The target was a STAS domain-containing protein from Acidobacteriota, possibly just one domain of the full protein. Its site combined a helical surface with a neighboring stretch of β-strand, and the binder was a nanobody.

Target sequence: MPTQITQIDDASGAHTILRIAGSLTLADAELLACICTELQAQRDVHITLDLSDLNFLDSDSAAVLARLKQQHGIALEGVHLLVQQVIDQAEQGQD

Starting nanobody: QVQLQESGGGLVQAGGSLRLSCAASGRKDNGLLKGWFRQAPGKEREFVAAVTFRGGNTYYADSVKGRFTISRDNAKNTVFLQMNSLKPEDTAVYYCAGIEITPGGSTSRYEIYWGKGTQVTVSS

The two are predicted to dock like this:
Amino acid sequence: MPTQITQIDDASGAHTILRIAGSLTLADAELLACICTELQAQRDVHITLDLSDLNFLDSDSAAVLARLKQQHGIALEGVHLLVQQVIDQAEQGQD
Amino acid sequence: QVQLQESGGGLVQAGGSLRLSCAASGRKDNGLLKGWFRQAPGKEREFVAAVTFRGGNTYYADSVKGRFTISRDNAKNTVFLQMNSLKPEDTAVYYCAGIEITPGGSTSRYEIYWGKGTQVTVSS
């Protein structure tokens, strides 16, 4: 299932939700990181990644998400158990 | 529909240089960013470099930092990848990618566009 990325802004424009569905490969995760960085450069915005419809995440992609959380202040929400385990392993490996 | 056309691939000896080009055409030219990916046989497509439209920020994979330079020509809607100090490990099909935003009322959808690819072969 290909990656689907949808941007949902609140009325004030201070908070943006990026809804990620399907499978997140490393190539798509890197493009997602570029989207996040560009949005933050355009305006003072808080970004939440909604991962509730994500059904596949490999360890390389999880490392990208962990970097976004740790270094860019991006919130990750909607993470179900198996996806959380992959993200937790990636965070432990980032040192 | 945005269409991406890569050019500039070929055969080069290790230590050599190549310059790849990616020209965009189509009705939508509201790009967020453009970039380069590569895929070697039996491997996943991997990120190489990207440049944003706003601010011209650049991003590079660690394996190419210091050797590759991404740039763009805003007037021509074209992105370039200057590849120096090429290694056999750089052998791959290089794909141009772009990200466009399609507005949809209170939500927006990101559309990812890929070129057909251009072969780069670096011989020992």

Numbering runs sequentially along each chain, without an antibody scheme. Nothing was measured experimentally: structures and binding effects alike were computational predictions.

At the start, the nanobody's framework residues Phe37, Phe47 and Trp114 lay against target Ala27, Glu30 and Leu31. CDR1 and CDR2 met the helical surface farther along, while CDR3 touched both helix and strand. Each mutant was built on, and compared with, the best design so far, which we'll call the parent.

## Mutant 1

Tyr59→His + Thr107→Asp was predicted to be neutral, so the parent stayed. In CDR2, Tyr59 had rested on target Cys34 and Thr37, and the smaller histidine reached only Cys34. In CDR3, aspartate kept threonine's contact with target Ile8 and added Thr6. The loss and gain may have cancelled, or neither mattered much.

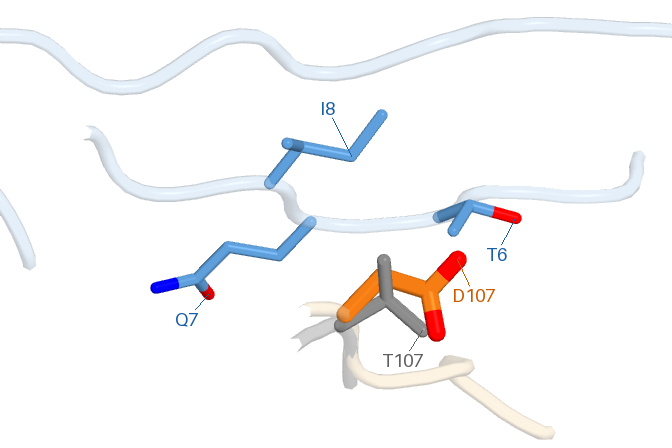
Thr107→Asp is shown beside target Thr6, Gln7 and Ile8, with the old side chain gray, the new one orange and target residues blue. Only one of the repeated predictions is pictured each time, with dashes for its possible hydrogen bonds; the text follows the consensus of the predictions, so the two can differ.

## Mutant 2

Ser108→Leu + Tyr110→Arg was strongly disfavored by the calculation. In the parent, these CDR3 residues paired backbone to backbone with target Gln7 and Ile5, respectively. Tyr110 also lay against target Ile5, Gln7 and Ile35 and hydrogen-bonded to Gln7. The mutant could not be placed reliably, so we can only suspect that a charged side chain suited those isoleucines poorly.

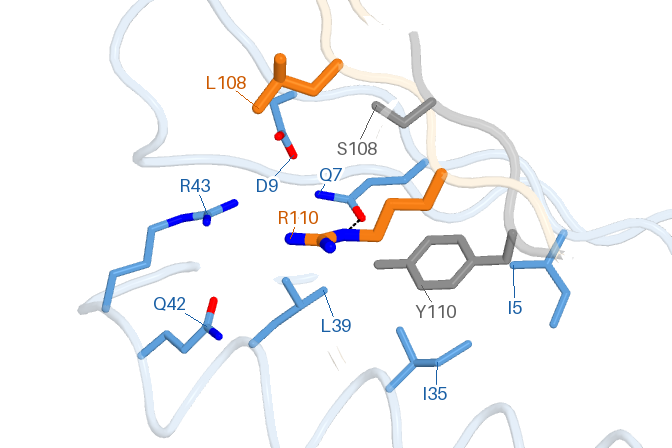
Tyr110→Arg + Ser108→Leu appears among target residues including Ile5, Gln7, Asp9 and Ile35.

## Mutant 3

Leu32→Arg + Ser108→Gln came out behind in the prediction. Leu32, in CDR1, had covered target Ile35, and Ser108 had paired with the target strand. Again the model gave no dependable arrangement of the complex. Putting a charge against Ile35 is a plausible cost, though the two changes cannot be separated.

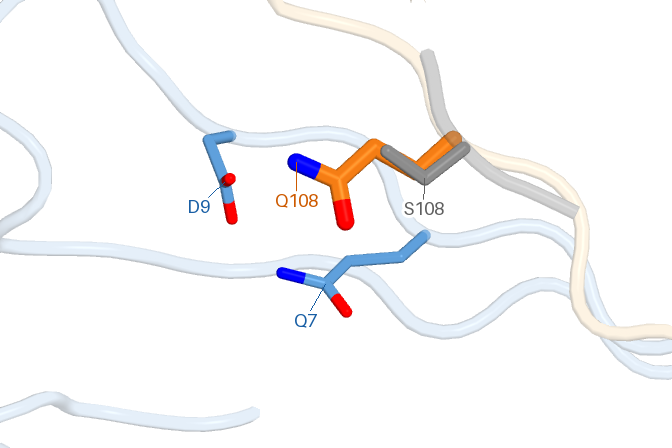
Ser108→Gln is drawn with target Gln7 and Asp9.

## Mutant 4

With Gly55→Thr + Thr107→Val, the modelled interface improved, and this mutant became the parent. Gly55 in CDR2 had made no lasting contact, whereas threonine offered a hydrogen bond to target Glu38. Valine kept position 107 against target Ile8, now with a wholly nonpolar side chain. Either change could explain the gain, which came even though binder Leu33 lost touch with target Cys34.

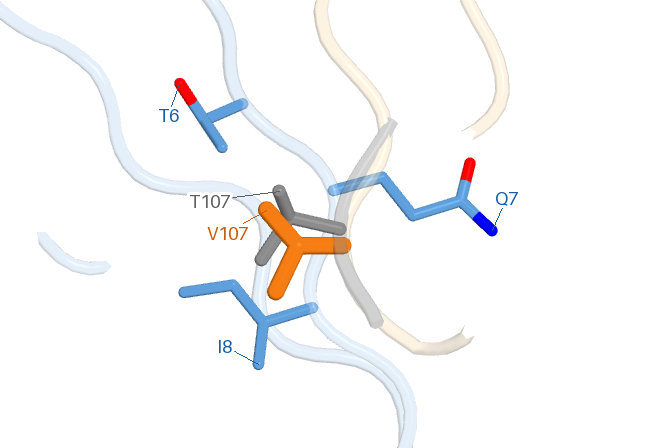
Thr107→Val is seen alongside target Thr6, Gln7 and Ile8.

## Mutant 5

Ser106→Gly + Tyr110→Phe ranked far lower than the new parent. Ser106 had formed a backbone hydrogen bond with target Asp9, extending the CDR3 pairing. The mutant's placement was too uncertain to read contacts from. Phenylalanine lacks the hydroxyl that probably bonded to target Gln7, and glycine makes a loop more flexible, so either might have contributed.

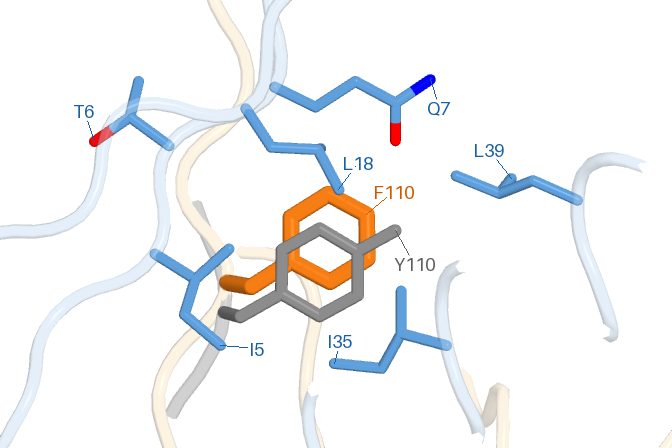
Tyr110→Phe is shown with target Ile5, Thr6, Gln7, Leu18, Ile35 and Leu39.

## Mutant 6

Leu32→Phe was strongly favored by the calculation and was carried forward. Where leucine had touched only target Ile35, the ring spanned Ile35 and Glu38, and neighboring binder Leu33 regained target Cys34. Here we can credit a single change. A broad, flat side chain probably covered more of the helix, including the nonpolar stem of the glutamate.

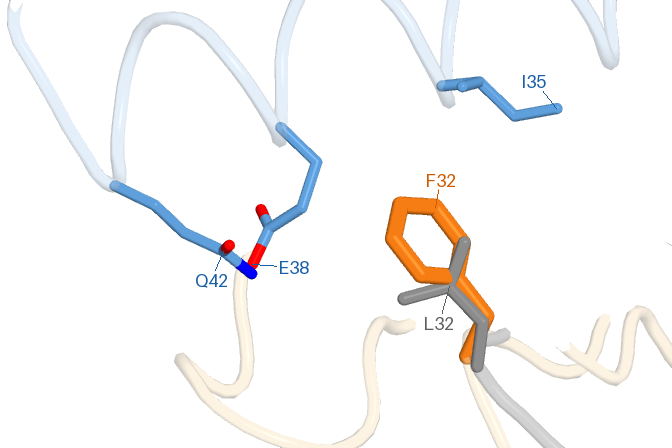
Leu32→Phe faces target Ile35, Glu38 and Gln42.

## Mutant 7

Arg54→Ala + Ile112→Leu came out about level in the prediction and was not kept. Arg54 in CDR2 had only grazed target Glu38 and Gln42, as did alanine, suggesting that its charge contributed little. In CDR3, Leu112 retained target Leu31 and added Asp28, while elsewhere binder Tyr59 lost target Cys34.

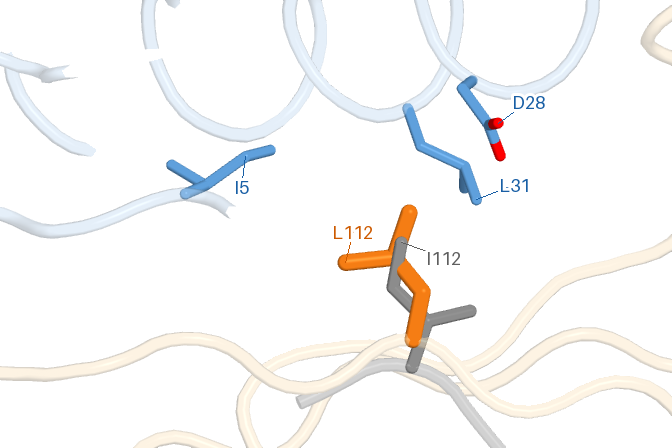
Ile112→Leu is drawn near target Ile5, Asp28 and Leu31.

## Mutant 8

Leu33→Phe + Arg109→Ile was predicted to be highly deleterious. In CDR1, phenylalanine kept leucine's contact with target Cys34 and also reached Leu31. In CDR3, Arg109 had brushed target Ile5 and Thr6, and isoleucine brushed only Ile5. These contacts do not explain so large a drop, although the bigger ring may have crowded its surroundings.

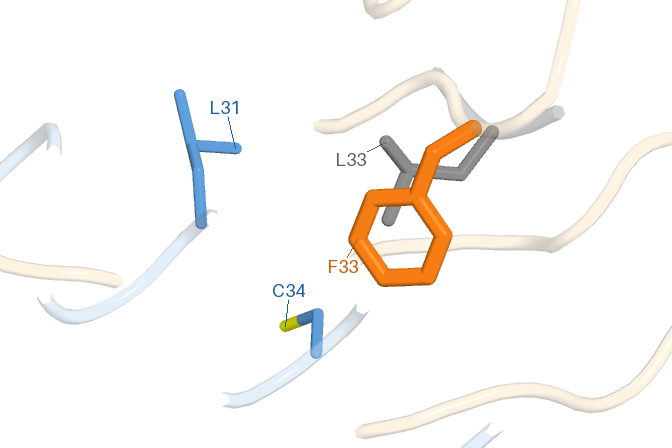
Leu33→Phe appears next to target Leu31 and Cys34.

## Mutant 9

With Thr52→Glu + Thr55→Lys, the modelled interface deteriorated. Both CDR2 threonines had rested against target Glu38, with Thr55 hydrogen-bonding to it. Now Glu52 brought a second negative charge close to that carboxylate, and Lys55 found no stable partner. Repulsion and the missing bond probably outweighed new contacts from binder Leu33, Arg45 and Tyr59.

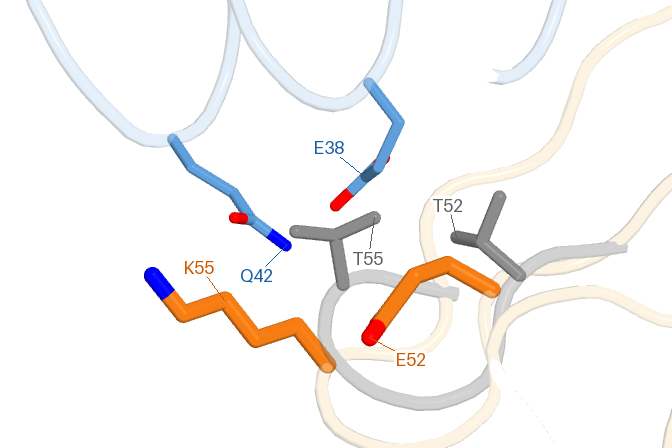
Thr52→Glu + Thr55→Lys is shown with target Glu38 and Gln42.

## Mutant 10

Ser106→Gly + Val107→Gly ranked about the same as the parent, which was retained. Position 106 lost its backbone bond to target Asp9, and valine's packing against target Ile8 gave way to glancing contacts along the strand. This part of CDR3 therefore seemed to contribute little to predicted binding.

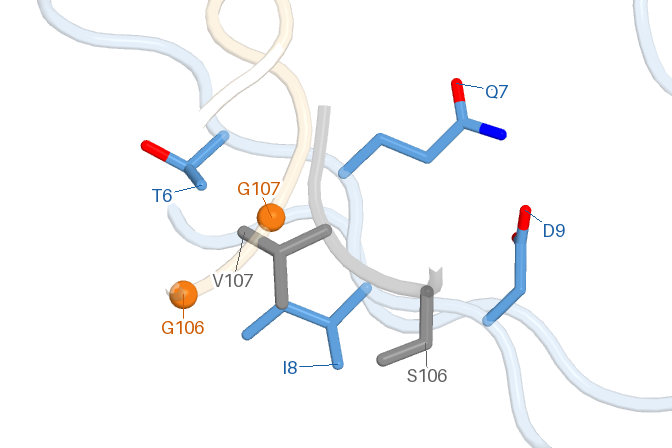
Val107→Gly + Ser106→Gly lies along target Thr6, Gln7, Ile8 and Asp9.

## Mutant 11

The calculation disfavored Thr52→Leu + Ser106→Gly. This time Gly106 kept the backbone bond to target Asp9. Leucine still touched target Glu38, but binder Thr55 no longer packed against that residue, and binder Tyr59 lost target Cys34. Since glycine had been tolerated in mutant 10, the likelier cause was a bulky, nonpolar leucine disturbing the polar groups around the glutamate.

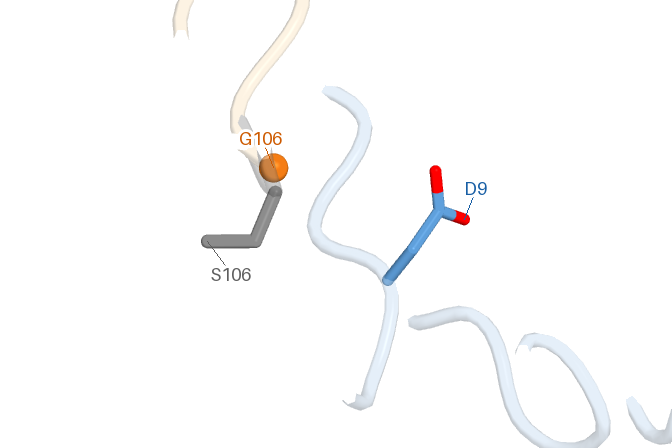
Ser106→Gly is seen opposite target Asp9.

## Mutant 12

Ser108→Ala + Tyr110→Leu came out far behind in the prediction. Both backbone bonds survived, leucine still touched target Ile5, Gln7 and Ile35, and binder Phe47 even gained target Ala27. What disappeared was tyrosine's hydrogen bond to target Gln7, along with its ring. Hydrophobic contact alone seemed insufficient here, though the alanine may have shared the blame.

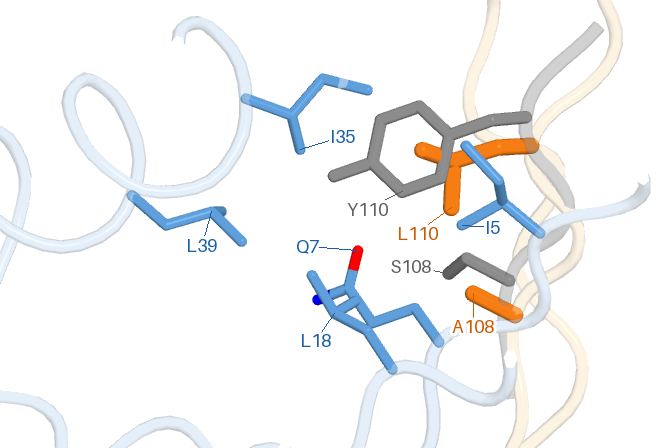
Tyr110→Leu + Ser108→Ala is drawn with target Ile5, Gln7, Leu18, Ile35 and Leu39.

## Mutant 13

After Phe32→Val + Ser108→Val, the modelled interface deteriorated sharply. Phe32 had covered target Ile35 and Glu38, but valine there made no persistent contact. Val108 kept the backbone bond to target Gln7. The simplest reading, consistent with mutant 6, is that the side chain at position 32 had become too short to reach the helix.

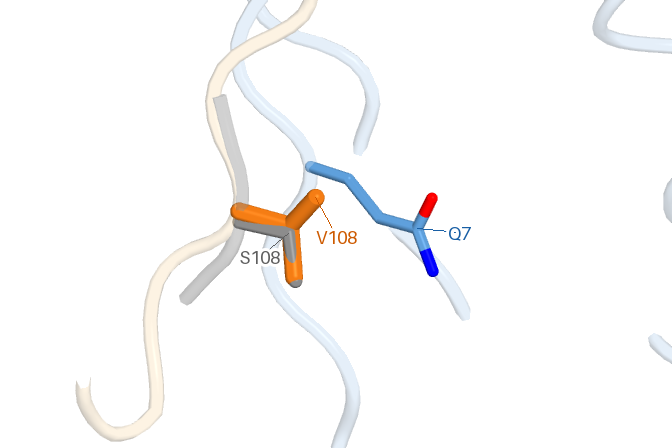
Ser108→Val appears beside target Gln7.

## Mutant 14

Lys28→Thr + Ile101→Arg was predicted to be beneficial, and both changes passed into the parent. Position 28 in CDR1 had no consistent target contact before or after, and position 101 in CDR3 only skimmed target Gln7 either way. Binder Tyr59 lost target Cys34. The contacts leave this gain unexplained, though loop shape or longer-range electrostatics might have been involved.

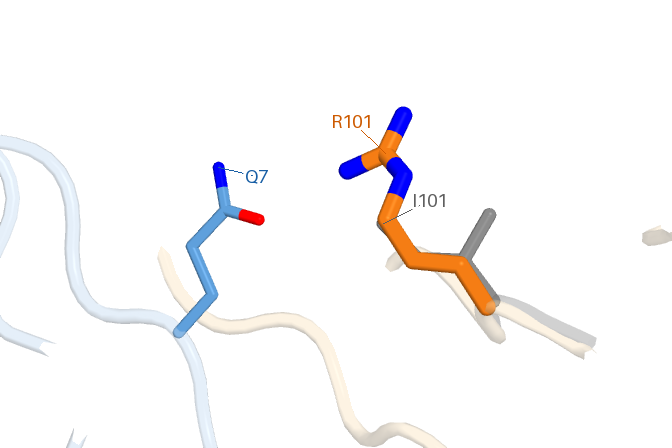
Ile101→Arg is shown near target Gln7.

## Mutant 15

Ser108→Leu alone was predicted to be neutral and was not adopted. Leucine kept the backbone bond to target Gln7 and added packing against it. Binder Val107 gained target Thr6, while binder Ser106 lost its bond to target Asp9. Position 108 apparently worked mainly through its backbone, which points to Tyr110→Arg as the likely problem in mutant 2.

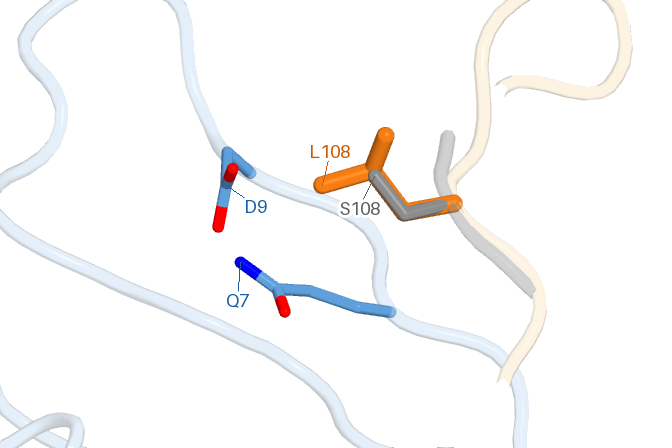
Ser108→Leu is drawn alongside target Gln7 and Asp9.

## Mutant 16

Tyr110→Asn ranked far lower than the parent. Asparagine preserved the backbone bond and packing with target Ile5, but lost target Ile35 and both the packing and hydrogen bond with Gln7. This single change isolated the tyrosine side chain, whose value probably lay in bridging strand and helix while offering a hydroxyl.

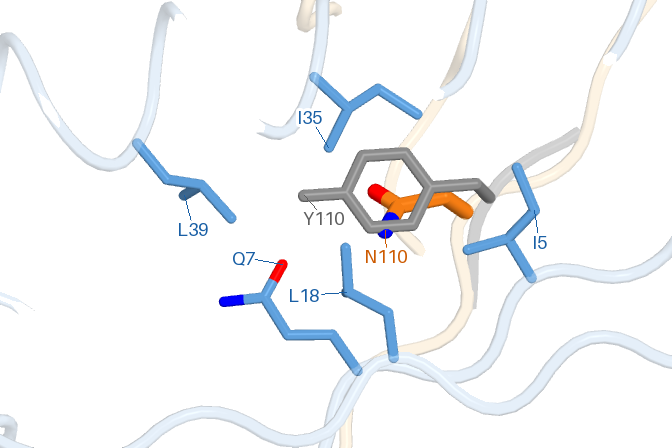
Tyr110→Asn is seen among target Ile5, Gln7, Leu18, Ile35 and Leu39.

## The resulting design

The best design was mutant 14, which ranked far higher than the start and had a confidently predicted interface. It carried Lys28→Thr + Leu32→Phe + Gly55→Thr + Ile101→Arg + Thr107→Val.

Final sequence: QVQLQESGGGLVQAGGSLRLSCAASGRTDNGFLKGWFRQAPGKEREFVAAVTFRTGNTYYADSVKGRFTISRDNAKNTVFLQMNSLKPEDTAVYYCAGIERTPGGSVSRYEIYWGKGTQVTVSS

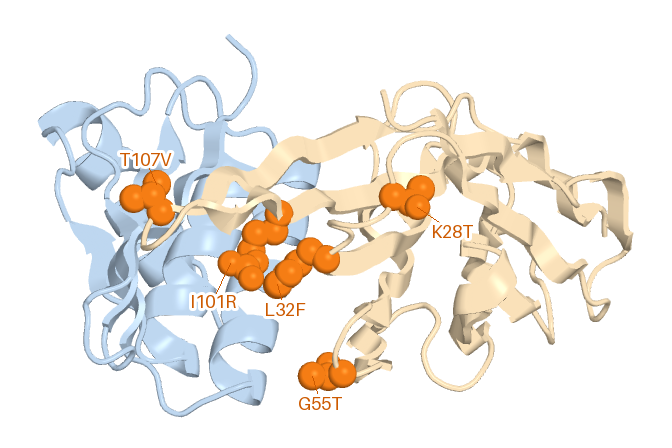
The whole final complex shows the target in pale blue and the binder in pale orange, with side chains that differ from the start as orange spheres.

So what did this target want from a binder? On the helix, the predictions favored a large aromatic side chain at binder position 32, where phenylalanine finally covered target Ile35, Glu38 and Leu39. Binder Leu33, Phe37, Phe47, Ile99, Ile112 and Trp114 continued that nonpolar surface, though none was tested alone. Around target Glu38, the predictions favored neutral hydrogen-bond donors, supplied by binder Thr52, Thr55, Asn57 and Tyr59.

Along the strand, they favored backbone pairing through binder positions 108 and 110, with some latitude in side chains from 106 to 108. At 110 they favored tyrosine, since every mutant that replaced it fell far behind.

The predictions argued most clearly against giving up that tyrosine. Less certainly, because these changes came in pairs, they also argued against a short or charged residue at binder position 32, an acidic or bulky one at 52, lysine at 55, and phenylalanine at 33 together with isoleucine at 109.